How can a small helical protein cover oily side chains while also satisfying charges of both signs? This site on glutaredoxin poses that problem: a phenylalanine ring and several prolines share the surface with lysine, arginine, aspartate and exposed backbone. The binder is a 79-residue minibinder that meets it with two helices.

Target sequence: MSTTIEKIQRQIAENPILLYMKGSPKLPSCGFSAQAVQALAACGERFAYVDILQNPDIRAELPKYANWPTFPQLWVDGELVGGCDIVIDNVSAVANCSS

Starting binder: SLIVRAFRRFLMKLKRRIIRILERIARRIVRRVLGSKLSKKEFEKVERDIVYGFLQEVDDILDIIGEKEVEKLEEKLAQ

Structure prediction before any mutation:
Amino acid sequence: MSTTIEKIQRQIAENPILLYMKGSPKLPSCGFSAQAVQALAACGERFAYVDILQNPDIRAELPKYANWPTFPQLWVDGELVGGCDIVIDNVSAVANCSS
Amino acid sequence: SLIVRAFRRFLMKLKRRIIRILERIARRIVRRVLGSKLSKKEFEKVERDIVYGFLQEVDDILDIIGEKEVEKLEEKLAQ
Repeated sequence: MSTTIEKIQRQIAENPILLYMKGSPKLPSCGFSAQAVQALAACGERFAYVDILQNPDIRAELPKYANWPTFPQLWVDGELVGGCDIVIDNVSAVANCSS
Repeated sequence: SLIVRAFRRFLMKLKRRIIRILERIARRIVRRVLGSKLSKKEFEKVERDIVYGFLQEVDDILDIIGEKEVEKLEEKLAQ
């Protein structure tokens, strides 16, 4: 429904660094989500998150909207950067850890 | 550890590859089964819902399998 897409668009627009993940940063539900959180935390950047297990509408629609079928998903400044493998490789480039 | 982190990165790339392959297969099967039974608009909606519902389950299953493989690697590294 367009309401879910509008919600995703607002989340992405309003949050400079946004992680869609399984679980929460304190209680990640899978190792890939946990590894993404750890990479972002090591950088020291504040980030927003959405637990897609608690948001089944977003879980169903975001992969189609993004053309990216897996979680976690890191979004920076309104653009999909990637999943946990790309987050780990590019945390310095995404956050202020690197110049 | 660097080795575990690299292994998880490899597993994530593998998960994406598997899911893309399964997406193509699932779309082909849904078209074969339902393609002649639905209008074009009905088919597109139903295909999307079936395929992405299936891939959602695959993503969860592959996460579980991946963590078991990581646990095995961690056990070997602790020896």

All structures and effects on binding described here are computed predictions, not laboratory measurements. Each trial alters the best design so far, the incumbent, and is compared with it.

Trial 1: What happens with M12A in helix 1 and E67D in helix 2?

Result: The modelled interaction gets much stronger, and both changes enter the incumbent. The binder's Ala12 touches the target's Phe32, Cys84 and Asp85, as methionine did, while its Asp67 keeps the hydrogen bond to the backbone of target Gly31. Elsewhere, binder Lys13 gains a salt bridge to target Asp89, and binder Leu55 reaches target Pro69. Shorter side chains may let the helices settle closer, though neither change can be credited alone.

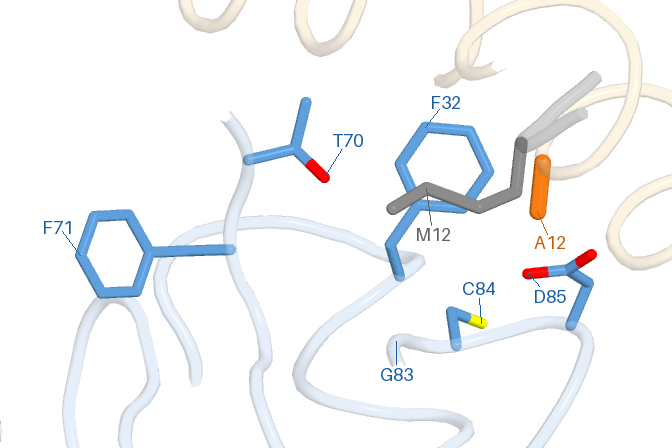
M12A beside target Phe32, Cys84 and Asp85, with the old side chain gray, the new one orange and target residues blue. In every panel, a dashed line is a polar contact in that particular model; the text follows the consensus of the predictions, so the two can differ.

Trial 2: How do R48K and D67L, both in helix 2, fare?

Result: The pair underperforms in silico. Binder Lys48 keeps arginine's contacts with target Lys64 and adds a hydrogen bond to target Asn67. The leucine side chain cannot hydrogen-bond to target Gly31 and finds no lasting partner, while binder Arg8 loses its packing against target Gly31 and Phe32. These losses plausibly outweigh the new bond.

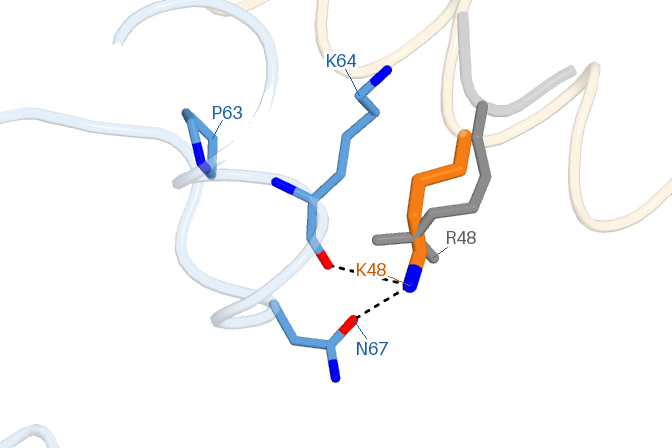
R48K near target Pro63, Lys64 and Asn67.

Trial 3: What if R48K comes with Q56I, also in helix 2?

Result: This combination is computed to be favorable and becomes the incumbent. Lysine again bonds to target Asn67. Binder Ile56 rests against target Arg59, as glutamine did, and extends its nonpolar surface to target Pro63, while binder Glu57 gains a salt bridge to that arginine. Since R48K appears in both trials, D67L looks like the earlier liability.

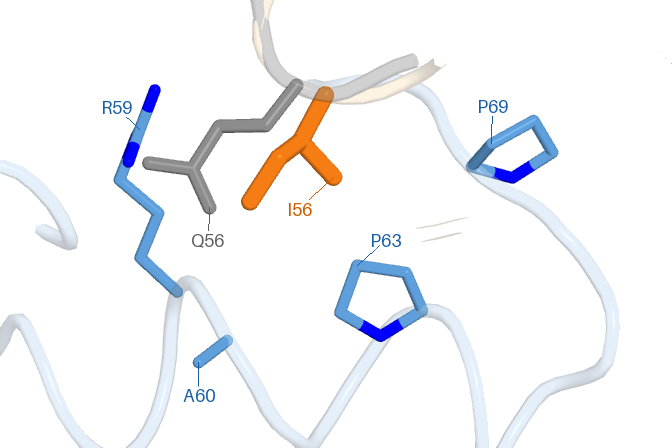
Q56I with target Arg59, Ala60, Pro63 and Pro69.

Trial 4: What do D60N and D63Y do to helix 2?

Result: They are strongly disfavored by the calculation. Both binder aspartates formed salt bridges with target Lys22, and Asp60 also paired with target Arg59. Asparagine offers only a hydrogen bond to the lysine, while tyrosine lies against target Lys22, Cys30 and Phe32 without supplying a charge. This basic patch appears to need acidic partners.

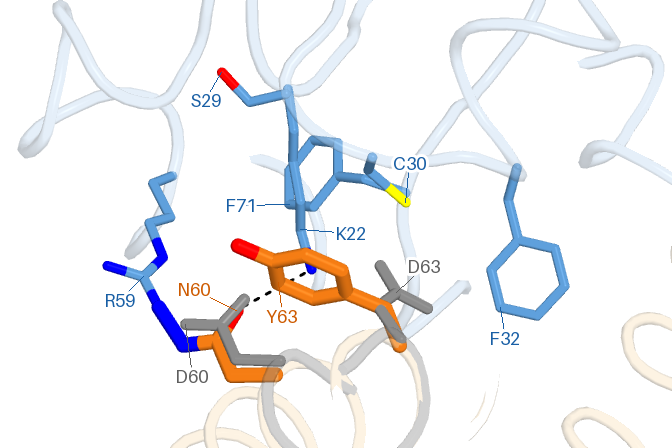
D60N and D63Y among target Lys22, Cys30, Phe32 and Arg59.

Trial 5: How does A12Y in helix 1 combine with D59F in helix 2?

Result: The modelled interaction gets much weaker. Binder Tyr12 adds contact with target Ile88, but the neighboring Lys13 loses its hold on target Asp89, suggesting crowding. Binder Phe59 still touches target Thr70 but gives up aspartate's salt bridge to target Lys22 and hydrogen bond to the backbone of target Phe71. Either change could be responsible.

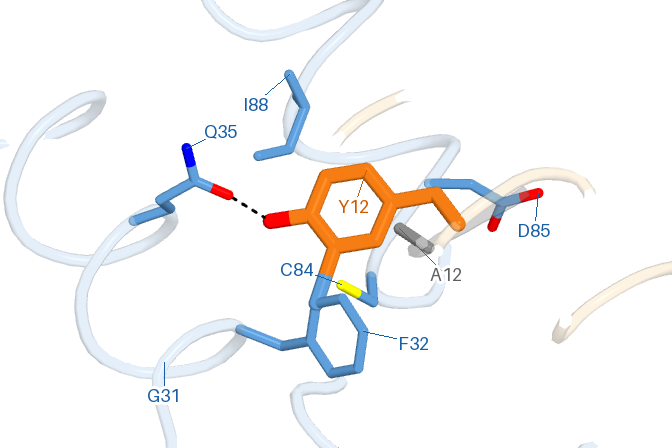
A12Y beside target Phe32, Cys84, Asp85 and Ile88.

Trial 6: What follows from R8Y in helix 1 and G66F in helix 2?

Result: The variant outperforms the incumbent in silico and replaces it. Binder Tyr8 covers target Gly31, Phe32 and Gln35 as arginine did, minus a hydrogen bond to the glutamine. Binder Phe66 reaches target Phe32 from a position where glycine had no stable contact. Enclosing that ring more fully may explain the pair's advantage.

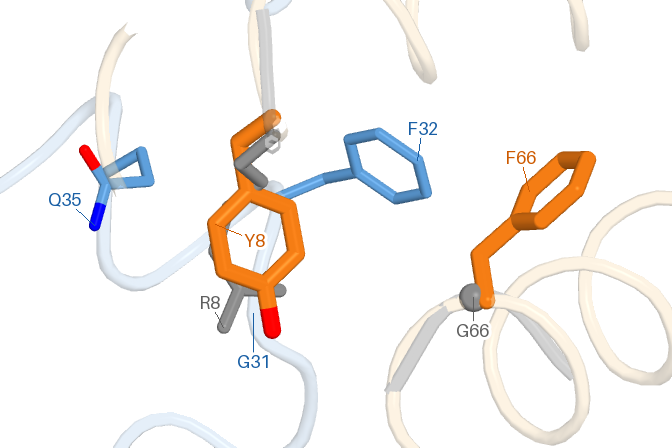
R8Y and G66F with target Gly31, Phe32 and Gln35.

Trial 7: Where do K13R in helix 1 and E75R in helix 2 lead?

Result: The modelled interaction is essentially unchanged, so the incumbent stays. Binder Arg13 makes the same salt bridges to target Asp85 and Asp89 as lysine, suggesting that either cation serves. Binder position 75 has no persistent target contact before or after.

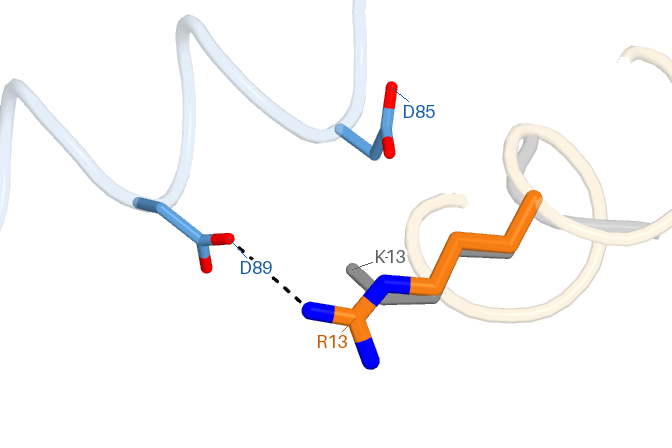
K13R opposite target Asp85 and Asp89.

Trial 8: What about Y8K in helix 1 with L55V in helix 2?

Result: The changes are computed to be unfavorable. Binder Lys8 retains contact with target Gln35 but leaves Gly31 and Phe32, and the binder's Arg5 and Arg9 also lose some packing. Valine still meets target Pro69, as leucine did. The flat groups of tyrosine and arginine may cover the surface better than lysine can, although valine could contribute to the decline.

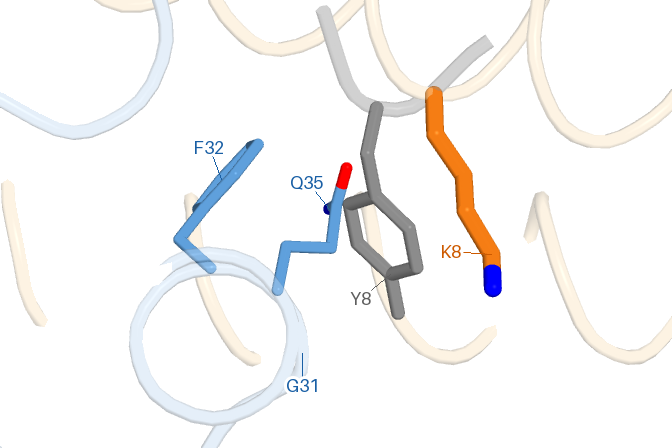
Y8K near target Gly31, Phe32 and Gln35.

Trial 9: How does the design respond to R9V in helix 1 and F66Y in helix 2?

Result: The calculation finds little difference, and neither change is kept. Binder Val9 touches target Asp85 and Ile88 but lacks arginine's salt bridge to Asp89, so that bridge seems dispensable here. At binder position 66, either aromatic ring lies against target Phe32.

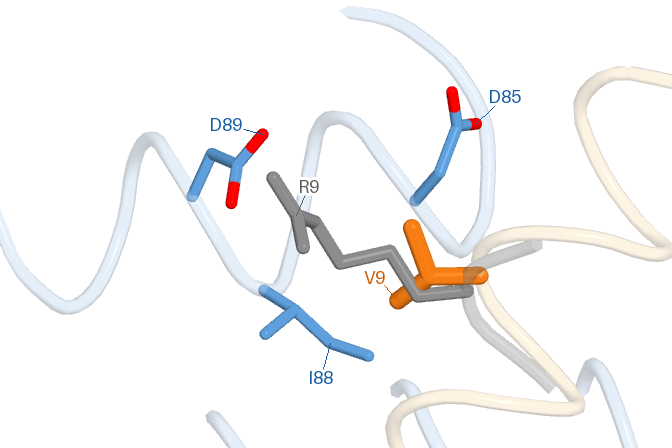
R9V with target Asp85, Ile88 and Asp89.

Trial 10: What is the effect of R5K and K15L, both in helix 1?

Result: The variant runs about level in silico, leaving the incumbent in place. Binder Lys5 keeps contact with target Ile88 but not Gln35. Binder Leu15 loses the hydrogen bond to the backbone of target Phe71 yet still touches target Phe32 and Thr70. Lysine's hydrocarbon stem may matter as much here as its charged tip.

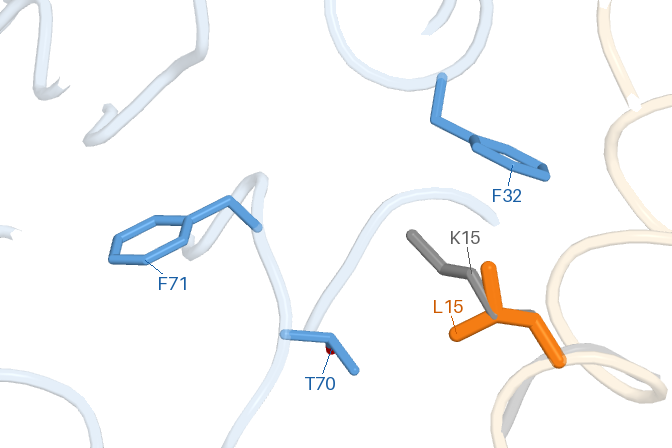
K15L beside target Phe32, Thr70 and Phe71.

Trial 11: What happens when K15F in helix 1 accompanies D59S in helix 2?

Result: The modelled interaction gets weaker. Binder Phe15, like leucine before it, keeps the packing against target Phe32 and Thr70 without the backbone bond. Binder Ser59 only grazes target Lys22 and Thr70, losing aspartate's salt bridge and hydrogen bond. The missing acid is the likelier cause, though the ring's bulk may also matter.

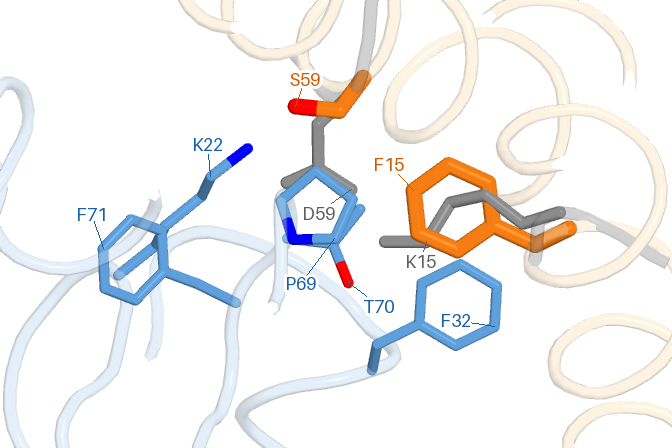
K15F and D59S among target Lys22, Phe32, Thr70 and Phe71.

Trial 12: How do R5Q in helix 1 and I56D in helix 2 compare with the incumbent?

Result: They are computed to be roughly neutral and are not adopted. Binder Gln5 stays against target Ile88 but leaves Gln35. Binder Asp56 trades isoleucine's packing for a salt bridge to target Arg59, while binder Glu57 loses its own. One acid may simply be replacing another.

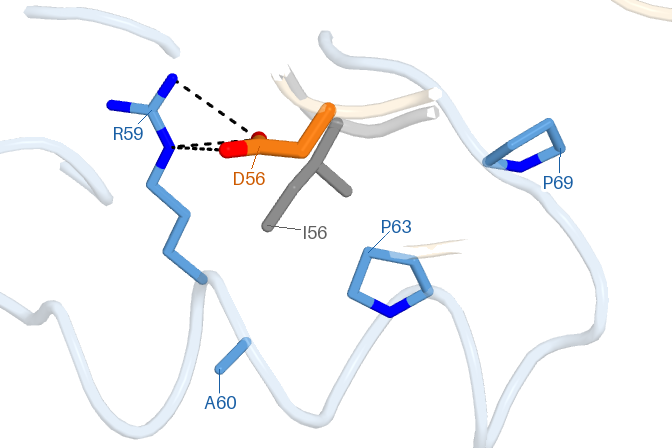
I56D near target Arg59 and Pro63.

Trial 13: What comes of D59A and D67E in helix 2?

Result: The calculation disfavors them. Binder Glu67 preserves the bond to the backbone of target Gly31. Binder Ala59 merely brushes target Pro69 and Thr70, with no link to Lys22 or Phe71, and binder Lys15 also loses its bond to that phenylalanine's backbone. This again suggests that binder Asp59 organizes a polar network, although the longer glutamate may share the cost.

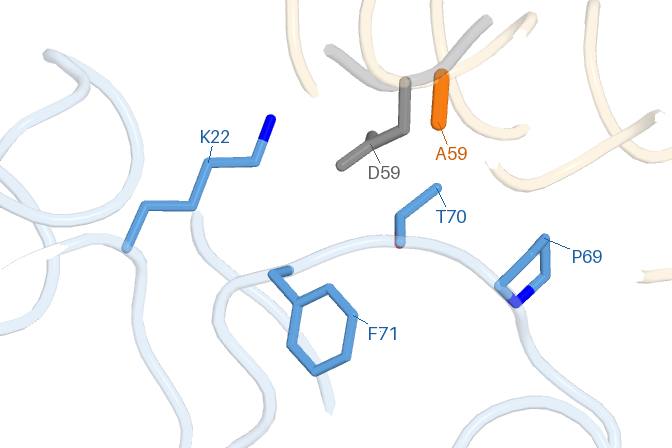
D59A with target Lys22, Pro69, Thr70 and Phe71.

Trial 14: What if I56D is paired with L11Y in helix 1?

Result: The modelled interaction holds about steady, and the incumbent remains. Binder Tyr11 meets target Phe32 as leucine did, so there seems to be room for a ring. Aspartate again gives up packing and takes over binder Glu57's salt bridge to target Arg59.

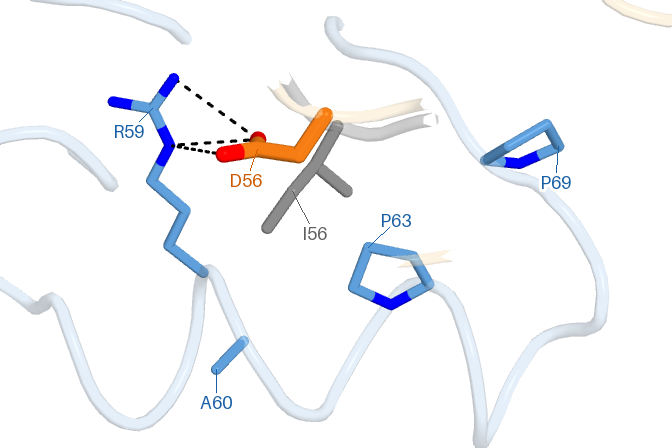
I56D beside target Arg59, Ala60, Pro63 and Pro69.

Trial 15: How do Y52R and L55Y in helix 2 play out?

Result: This design underperforms in silico. Binder Tyr52 lay across target Pro63, Lys64, Asn67 and Pro69, whereas arginine instead touches target Ala60 and pairs with Glu61. Binder Tyr55 loses leucine's contact with target Pro69 and finds no steady replacement. New charge pairing apparently fails to repay the lost packing around the prolines.

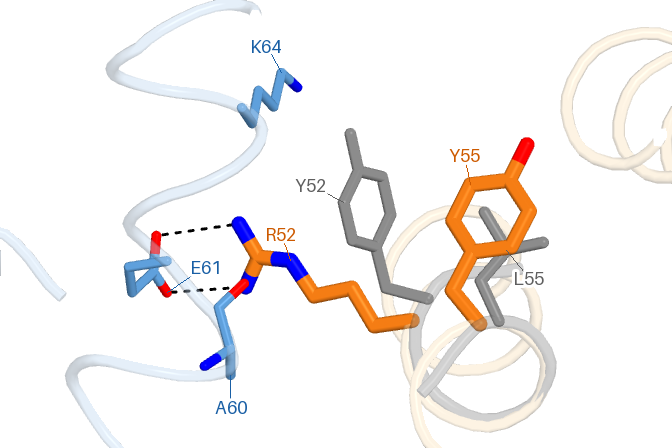
Y52R and L55Y with target Ala60, Glu61 and Lys64, the old binder superimposed on the new pose.

Trial 16: What do A12L in helix 1 and D60P in helix 2 bring?

Result: The pair is computed to be highly unfavorable. Binder Leu12 touches the same residues as alanine, but the binder's Arg9 and Lys13 lose packing against target Asp85, again suggesting crowding. Binder Pro60 forfeits the salt bridges to target Lys22 and Arg59 and, lacking a backbone amide hydrogen, may distort the helix.

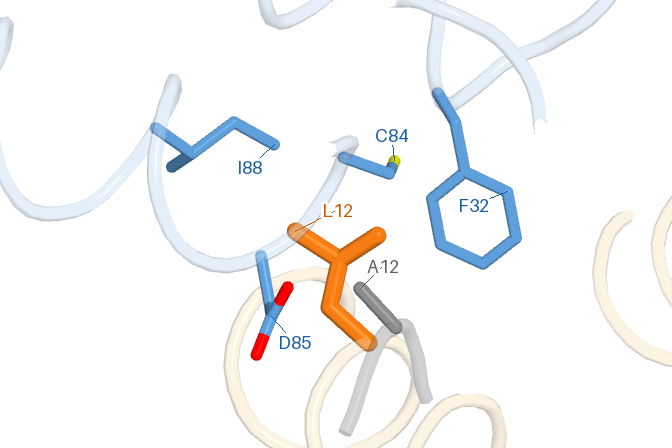
A12L beside target Phe32, Cys84, Asp85 and Ile88.

The best design overall is the incumbent from trial 6, carrying R8Y, M12A, R48K, Q56I, G66F and E67D. It far outperforms the start in silico, and its interface is predicted with confidence.

Final binder: SLIVRAFYRFLAKLKRRIIRILERIARRIVRRVLGSKLSKKEFEKVEKDIVYGFLIEVDDILDIIFDKEVEKLEEKLAQ

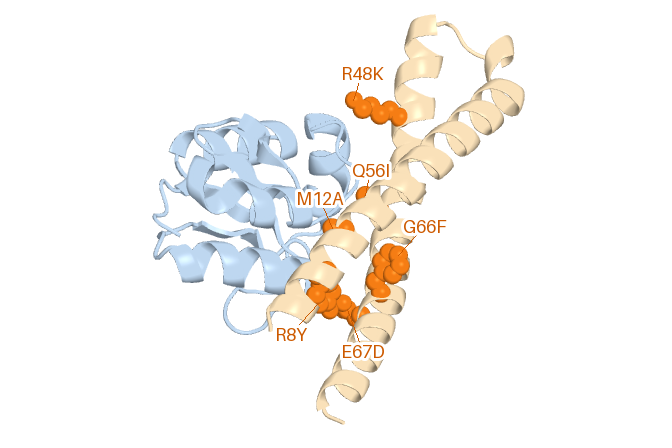
The final complex, with the target pale blue, the binder pale orange and side chains that differ from the start as orange spheres.

What does this target want from a binder? Because changes came in pairs, individual preferences remain inferences. The predictions favor surrounding target Phe32 with aromatic rings at binder positions 8 and 66 and hydrocarbon surface at 11 and 15, while keeping position 12 as small as alanine. The target's Pro63 and Pro69 are best served by the binder's Tyr52 and Leu55, with Lys48 nearby supplying hydrogen bonds.

The calculations also favor matching charges: aspartates at binder positions 59, 60 and 63 facing the target's Lys22 and Arg59, and basic residues at binder positions 13 and 16 facing its acidic patch around Asp85. Binder position 67 suits an aspartate that can bond to the backbone of target Gly31, whereas binder positions 5, 9 and 56 tolerate some variety. The predicted liabilities on the binder are bulk at 12, lysine at 8, proline within helix 2, lost packing against the target's prolines and, most consistently, removal of acids from the cluster facing target Lys22.